The target was a DUF4913 domain-containing protein from an unclassified Streptomyces, possibly a single domain of it.

Target sequence: MEGSAYAHSLRQLTLWTHHVLLPVYGREVTSAAPWCARWWEHPEAVALLHGLWLAWGDLTGPGSTMTGPANWHRDYLYNVLDHLRAPQGPFAGCKPNTHRPKESPTVAAVDPFGPVPPPA

Starting nanobody binder, numbered sequentially along the chain: QVQLQESGGGLVQAGDSLRLSCTTSGSTYIILAIGWFRQAPGEEREFGASITLSGRTNYADSVKGRFTISRDNAKNTVYLQMNSLKAEDTAVYYCAAAVNSGGLGRGEYDYWGQGTQVTVSS

Co-folded model of the target and the binder:
């Protein structure tokens, strides 16, 4: 699913991150604990924050147990924030006004499994 | 601040199908779940169905197998497909949003629509 549904989801995640997550859990940005102001241009950050956001809905909503919010903090929030803000994590080298894209490791051009046959 | 508006209610005959829509607007990023509730005259409002942010659904026993909740995120709209309608399904149907803006505990259904009447004649 992509196109308008994906764009909507990304927009909602961005709003949630900026208006719900960061006002409560954001911390001072340093080179030892970085945060990119253009975090949405880091695919790893998008993937991690998207999962955190969905878990937030499931663990803090009306259908969760009374321990759901504590489980969200323990099982998802702190792990995601620690990973994102690691000195060698996805945001390493980004400055407050300068996004630095990450280079992917080189991969071989050869497909080890061969081409997938087209559907009938 | 979240606003909800229901549409799609009306008069139908027993056995018919009807689809309700709930469109959300405002600070929709605080919404954890959308629920459909109903209230017959002289009765308390009862839960019908809900869908969470992740897409998990839950149904009251009285509507299981007949009602289906779904979502179109691009339109900020949640649907309730009601099949095999019965006279006892006659009620005002409300959509509601459960929200949490980083406060204590679990989110609750704090925002409600105006309701849409569904009348099922025999």
């Amino acid at each position: 699913m992509e196109g308008s549904a994906y764009a909507h989801s990304l927009r909602q995640l961005t709003l949630w991150t900026h208006h719900v997550l960061l006002p409560v859990y954001g911390r001072e940005v340093t080179s030892a604990a970085p945060w990119c102001a253009r975090w949405w241009e880091h695919p790893e950050a998008v993937a991690l924050l998207h999962g955190l956001w969905l878990a937030w809905g499931d663990l803090t909503g009306p259908g969760s147990t009374m321990t759901g919010p504590a489980n969200w903090h323990r099982d998802y929030l702190y792990n995601v924030l620690d990973h994102l803000r690691a000195p060698q994590g996805p945001f390493a080298g980004c400055k407050p006004n300068t996004h630095r894209p990450k280079e992917s490791p080189t991969v071989a051009a050869v497909d080890p499994f061969g081409p997938v046959p087209p559907p009938a | 601040q979240v606003q909800l508006q229901e549409s799609g209610g009306g008069l139908v005959q027993a056995g018919d199908s009807l689809r309700l829509s709930c469109t959300t607007s405002g600070s929709t990023y605080i919404i954890l779940a959308i629920g459909w509730f109903r209230q017959a005259p002289g009765e308390e409002r009862e839960f019908g169905a809900s869908i969470t942010l992740s897409g998990r659904t839950n149904y009251a026993d009285s509507v299981k197998g007949r009602f289906t909740i779904s979502r179109d995120n691009a339109k900020n709209t949640v649907y309730l497909q009601m099949n095999s309608l019965k006279a006892e399904d006659t009620a005002v149907y409300y959509c509601a949003a459960a929200v949490n803006s980083g406060g204590l505990g679990r989110g609750e259904y704090d925002y409600w629509g105006q309701g849409t009447q569904v009348t099922v004649s025999s």

All structures and binding outcomes described here were computed rather than measured.

## Trial 1: Y29S and R106D

Per the model, Y29S with R106D probably impaired recognition of the target severely. The binder's Tyr29, in CDR1, had rested against the target's helical Leu15, Trp16, His19 and Val20. Arg106, in CDR3, had hydrogen-bonded to the backbone of target Ser64 and lain against Met66 and Pro69. Serine removed a broad aromatic surface, while aspartate shortened a long donor and reversed its charge. The variant could not be placed reliably on the target, and either substitution might have been responsible.

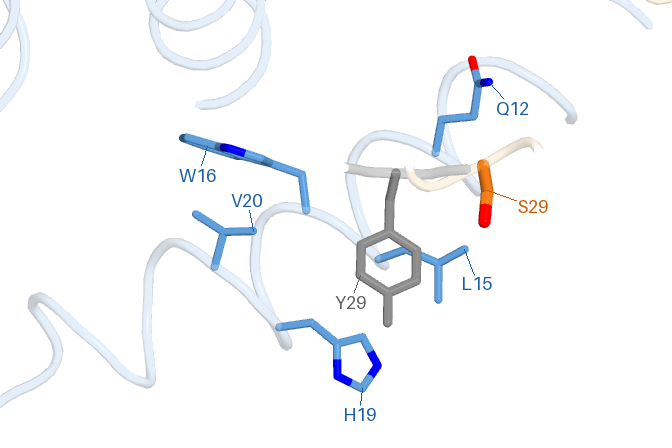
Y29S is shown with target Gln12, Leu15, Trp16, His19 and Val20, with the old side chain gray, the new one orange and the target's residues blue. These views use one predicted model apiece and draw its polar contacts as dashes; the description keeps to bonds found in a majority of the models.

## Trial 2: Y29R, S54T and Y109F

When Y29R, S54T and Y109F were tried, predicted binding dropped sharply, leaving no dependable pose. Arginine put a flexible, charged chain where the binder's Tyr29 had covered a largely nonpolar patch. Threonine added a methyl group beside the hydroxyl through which Ser54, in CDR2, bonded to target Asp58. Phenylalanine kept the CDR3 ring that met target Pro62, but the three effects could not be separated.

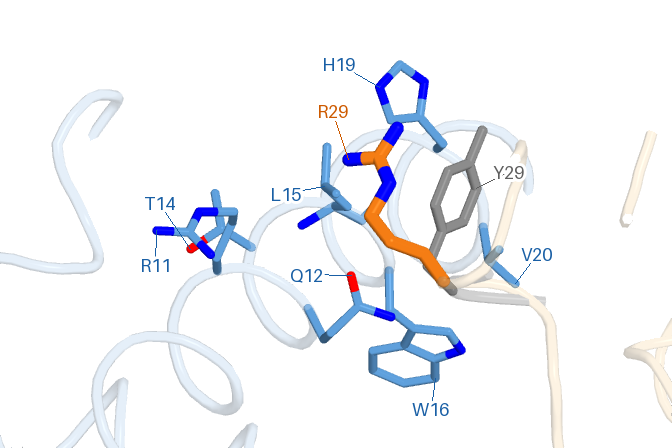
Y29R, laid onto the parent's pose, is shown with target Arg11, Gln12, Leu15, Trp16, His19 and Val20.

## Trial 3: I30W and L32Q

I30W with L32Q merited a look because it greatly weakened predicted binding. In CDR1, Ile30 had only grazed target Val20 and Trp56, while Leu32 had sat against Trp56, Gly57 and Gly61. The model found no convincing arrangement for the variant. Tryptophan may have been too bulky, or glutamine's amide poorly suited to a surface of aromatic ring and exposed backbone.

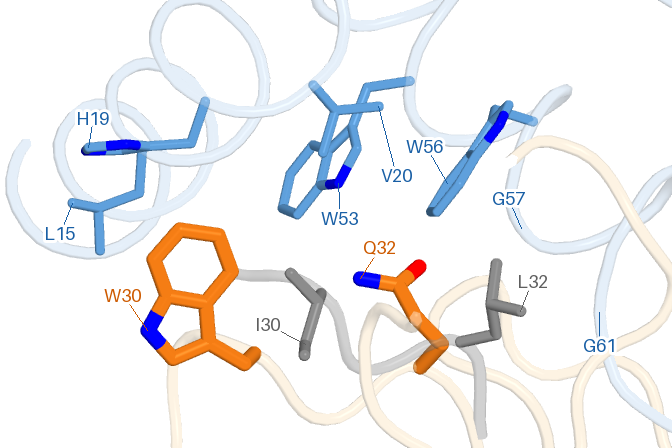
L32Q and I30W are shown with target Leu15, His19, Val20, Trp53, Trp56, Gly57 and Gly61.

## Trial 4: L32I and Y109F

Per the model, L32I with Y109F probably enhanced recognition. The binder's Ile32 kept leucine's contacts with target Trp56, Gly57 and Gly61 and also reached Pro62, in the loop following that helix. Phe109 still met Pro62, suggesting that the ring needed no hydroxyl there. Binder Asn100 also gained a hydrogen bond to target Thr60. A closer nonpolar fit around the proline was a plausible explanation, and this variant became the parent sequence.

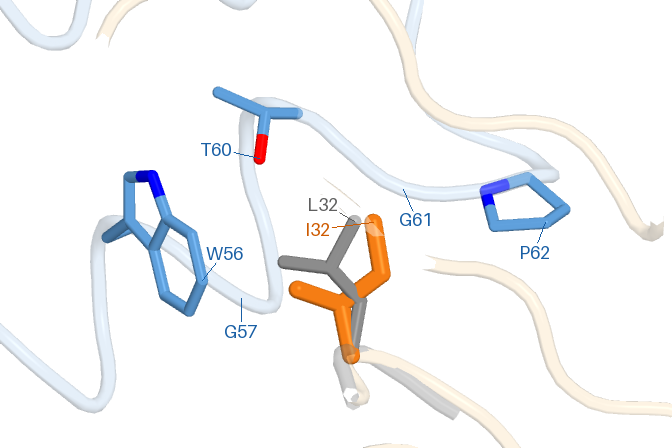
L32I is shown with target Trp56, Gly57, Thr60, Gly61 and Pro62.

## Trial 5: Y29D and G105T

With Y29D and G105T, binding fell steeply, per the model. Of the target residues that Tyr29 had covered, Asp29 retained only Leu15, losing Trp16, His19 and Val20. In CDR3, Thr105 remained as marginal to target Thr60 and Pro69 as glycine had been. The likelier cause was therefore the exchange of a large ring for a short carboxylate, which is costly to bury against nonpolar groups. The parent sequence was retained.

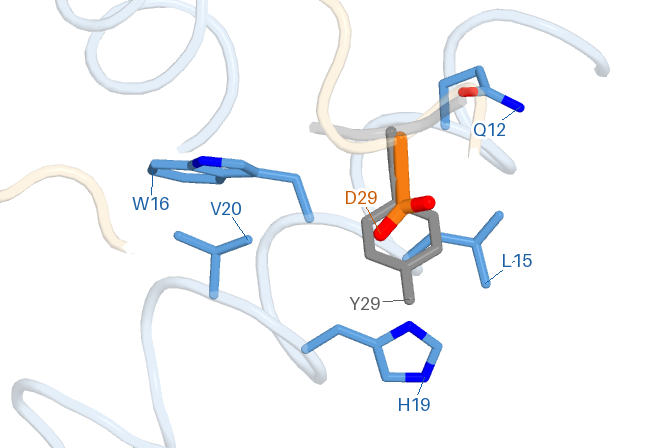
Y29D is shown with target Gln12, Leu15, Trp16, His19 and Val20.

## Trial 6: L53S, G105K and E108D

L53S, G105K and E108D were of interest because together they badly impaired predicted binding. The binder's Leu53, in CDR2, had nestled against target Trp53, Leu54, Trp56 and Gly57. In CDR3, Gly105 had only brushed target Thr60 and Pro69, and Glu108 had skimmed Pro62. No reliable complex emerged. Losing leucine's hydrophobic bulk was the most evident liability, although the other substitutions might have disturbed CDR3.

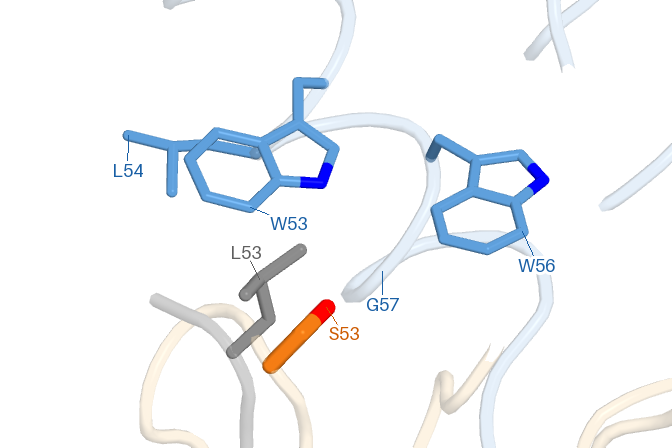
L53S is shown with target Trp53, Leu54, Trp56 and Gly57.

## Trial 7: I32V and G105V

Per the model, I32V with G105V probably improved recognition. The smaller Val32 held on to target Trp56, Gly57 and Gly61 but no longer reached Pro62, and Val105 stayed on the fringe of Thr60 and Pro69. Binder Arg106 gained contact with target Gly61 while losing Pro69 and a hydrogen bond to Ser64. These contacts did not explain the gain, though replacing a flexible glycine may have steadied CDR3. Both valines entered the parent sequence.

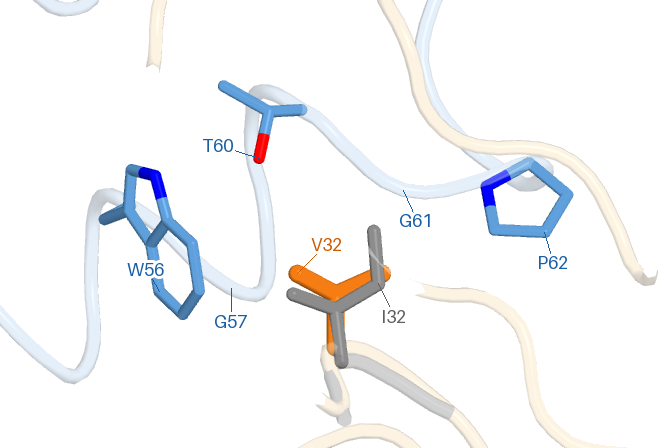
I32V is shown with target Trp56, Gly57, Thr60, Gly61 and Pro62.

## Trial 8: Y29R and S54G

When Y29R and S54G were tried, modelled binding declined drastically, and the binder's placement became uncertain. Arginine again displaced the ring that covered target Leu15, Trp16, His19 and Val20, while glycine removed the hydroxyl that bonded to target Asp58. Every replacement of Tyr29 had accompanied a large predicted loss, which suggested an anchoring role, although none had been made alone.

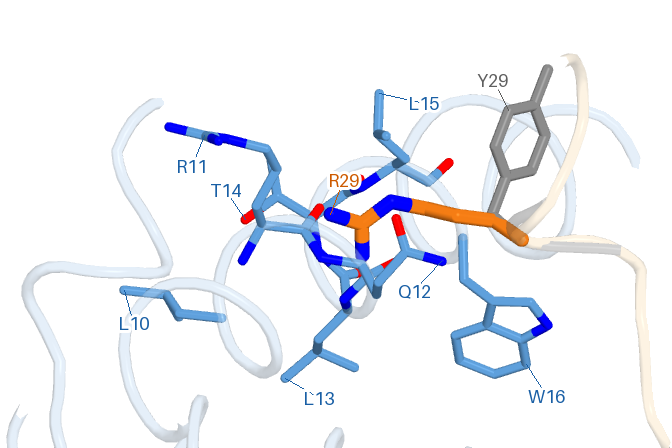
Y29R, laid onto the parent's pose, is shown with target residues Leu10 through Trp16.

## Trial 9: V32K, L53Y and S101P

V32K, L53Y and S101P deserved attention because together they reduced predicted binding. Lys32 kept valine's contacts and added target Thr60, hydrogen-bonding to both its side chain and its backbone. Tyr53, however, touched only target Trp53, giving up Leu54, Trp56 and Gly57. In CDR3, Ser101 had grazed target Val20, whereas Pro101 made no lasting contact.

Elsewhere, binder Ser54, Arg56 and Asn73 gained interactions with target Leu54, Asp58 and His8, respectively. Against this, the binder's Tyr29 lost Val20, Asn100 lost its bond to Thr60, and Arg106 lost Gly61. Proline's rigid backbone may have reshaped CDR3 unfavorably, but its effect was not isolated. The parent sequence stayed unchanged.

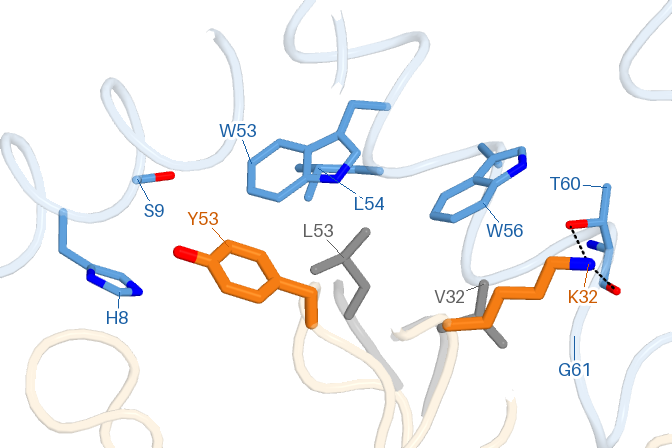
V32K and L53Y are shown with target His8, Ser9, Trp53, Leu54, Trp56, Thr60 and Gly61.

## Trial 10: A33V and A98I

Per the model, A33V with A98I probably harmed recognition greatly. Val33, in CDR1, made fuller contact with target Pro62 than alanine had, and Ile98, in CDR3, continued to touch it. Yet binder Val32 and Arg106 both lost target Gly61, and Arg106 lost its hydrogen bond to the Ser64 backbone. Two larger, branched side chains beside one proline may have pushed the target's loop away from its other partners.

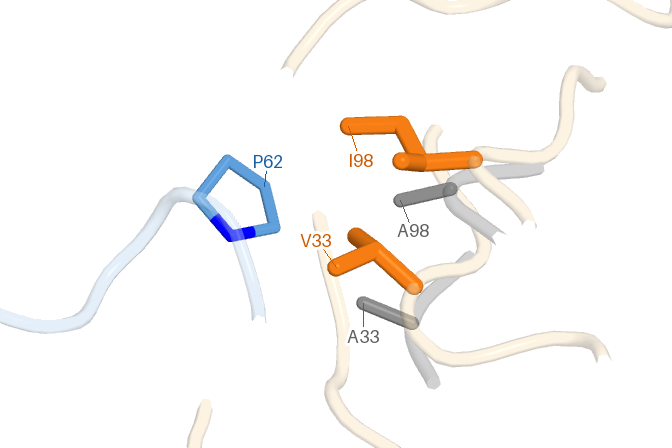
A98I and A33V are shown with target Pro62.

## Trial 11: A33G and F109I

With A33G and F109I, binding dropped substantially, per the model. Gly33, like alanine, scarcely reached target Pro62, and Ile109 lost the contact that phenylalanine had made with it. Binder Arg106 also lost target Gly61. New hydrogen bonds from binder Asn73 to His8 and Arg106 to Ser64, and contact between binder Leu104 and target Val24, did not compensate. Aromatic faces pair well with proline, so the missing ring was a plausible cause, though glycine might also have loosened CDR1.

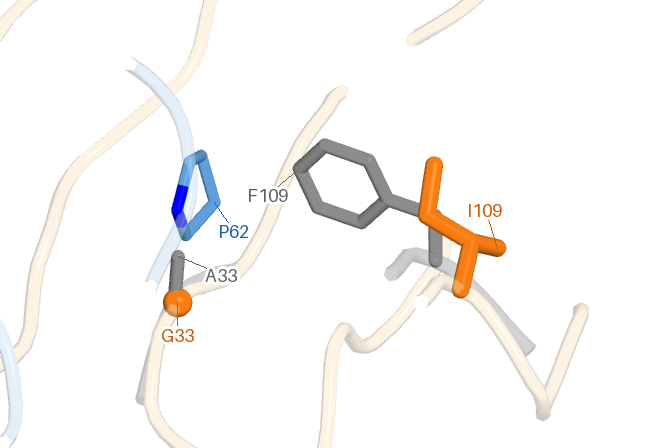
A33G and F109I are shown with target Pro62.

## Trial 12: V32K, L53Y and L104F

V32K, L53Y and L104F were worth a look because together they strengthened predicted binding. In CDR3, Leu104 had only skirted target Pro69 and His73. Phe104 instead settled among Val20, Leu21, Val24, Tyr25, Trp56 and Trp72, a hydrophobic pocket between helices that suited a large ring. Binder Lys32 lay along target Trp56, Thr60 and Gly61, presumably using its nonpolar stem, and left Gly57. Tyr53 kept target Trp53 and Leu54, exchanging Trp56 and Gly57 for contact and a hydrogen bond with His8.

Binder Ala33, Thr52 and Ser54 gained contact with target Pro62, Asp58 and Leu54, respectively. Binder Arg56 lost its salt bridge to Asp58, and Asn100 lost Trp56 and Thr60. Because V32K and L53Y had also appeared in trial 9, the contrast suggested a benefit from Phe104, from keeping Ser101, or from both. This variant became the parent sequence.

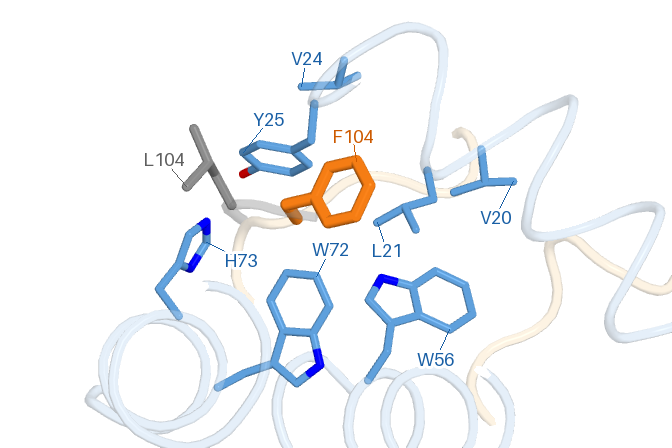
L104F is shown with target Val20, Leu21, Val24, Tyr25, Trp56, Trp72 and His73.

## Trial 13: T28N and S54T

Per the model, T28N with S54T probably impaired recognition severely, and no trustworthy pose remained. The binder's Thr28, in CDR1, had hydrogen-bonded to target Gln12, while Ser54 had bonded to Asp58 and touched Leu54. Both replacements could still form hydrogen bonds, so reach and shape may have mattered more than polarity. Threonine or glycine at binder position 54 had always accompanied a large predicted loss, though always alongside other substitutions.

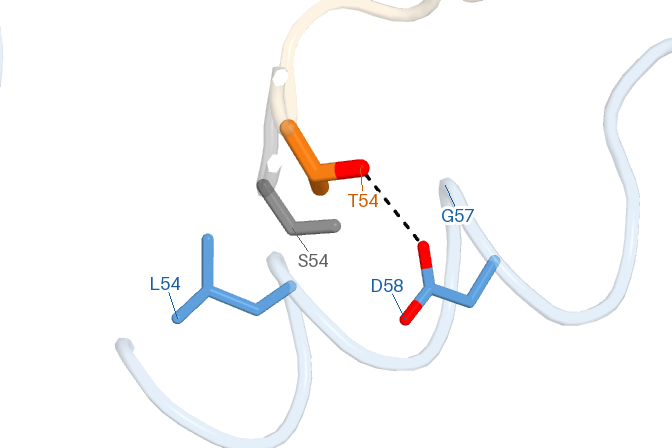
S54T is shown with target Leu54, Gly57 and Asp58.

## Trial 14: T28V and Y53F

When T28V and Y53F were tried, predicted binding fell. Each substitution removed a hydroxyl while roughly preserving shape. Val28 could not hydrogen-bond to target Gln12 and hardly reached it. Phe53 kept target Trp53 and Leu54 but lost His8 entirely. Although binder Lys32 gained target Gly57, the result suggested that at least one of the two hydrogen bonds was useful. The parent sequence was kept.

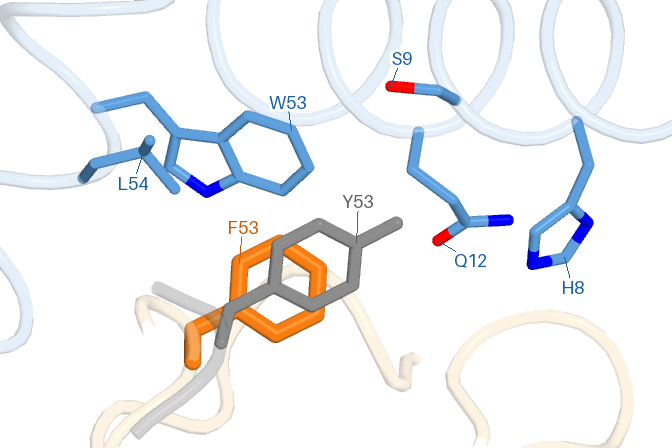
Y53F is shown with target His8, Ser9, Gln12, Trp53 and Leu54.

## Trial 15: V99T and F104L

V99T with F104L merited a look because it weakened predicted binding. Neither valine nor threonine at CDR3 position 99 made persistent contact with the target. Leu104 retained target Val24 and Tyr25 but lost Val20, Leu21, Trp56 and Trp72. Binder Tyr29 also lost Val20, while Arg56 regained its salt bridge to target Asp58. Incomplete filling of the pocket was the simplest explanation, although an indirect effect of V99T could not be excluded.

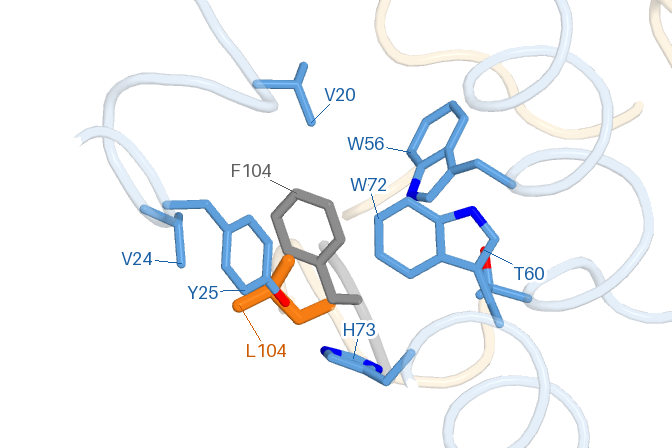
F104L is shown with target Val20, Val24, Tyr25, Trp56, Thr60, Trp72 and His73.

## What the predictions favored

The best design came from trial 12 and differed from the start by L32K, L53Y, L104F, G105V and Y109F. It was predicted to bind far better than the starting nanobody, with a confidently modelled interface.

Final sequence: QVQLQESGGGLVQAGDSLRLSCTTSGSTYIIKAIGWFRQAPGEEREFGASITYSGRTNYADSVKGRFTISRDNAKNTVYLQMNSLKAEDTAVYYCAAAVNSGGFVRGEFDYWGQGTQVTVSS

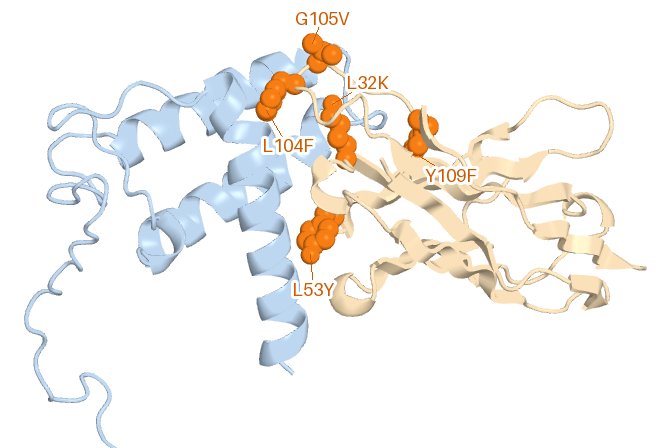
The whole final complex is shown with the target pale blue, the binder pale orange and the side chains that differ from the start as orange spheres.

The predictions favored aromatic side chains on the target's nonpolar patches. The binder's Tyr29 covered Leu15, Trp16, His19 and Val20, Phe104 filled the pocket lined by Val24, Tyr25, Trp56 and Trp72, and Phe109 met Pro62. Binder position 53 appeared to need bulk against target Trp53, with tyrosine also able to bond to His8. Position 32 was more permissive, accepting aliphatic residues or, in one combination, lysine along target Trp56 and Gly61.

Around these contacts, the favored design kept short hydroxyl side chains: Thr28 for target Gln12, and Thr52 and Ser54 for target Asp58. Binder Arg106 and Gly107 bonded to the target's backbone from Thr60 to Ser64, and framework Asn73 and Asn76 bonded to His8.

Since substitutions were always combined, individual assignments remained inferences. With that limit, the predictions argued against small or charged replacements for binder Tyr29, changes to Thr28 or Ser54, serine at position 53, loss of the rings at positions 104 and 109, and enlarging Ala33 and Ala98 together beside the target's Pro62.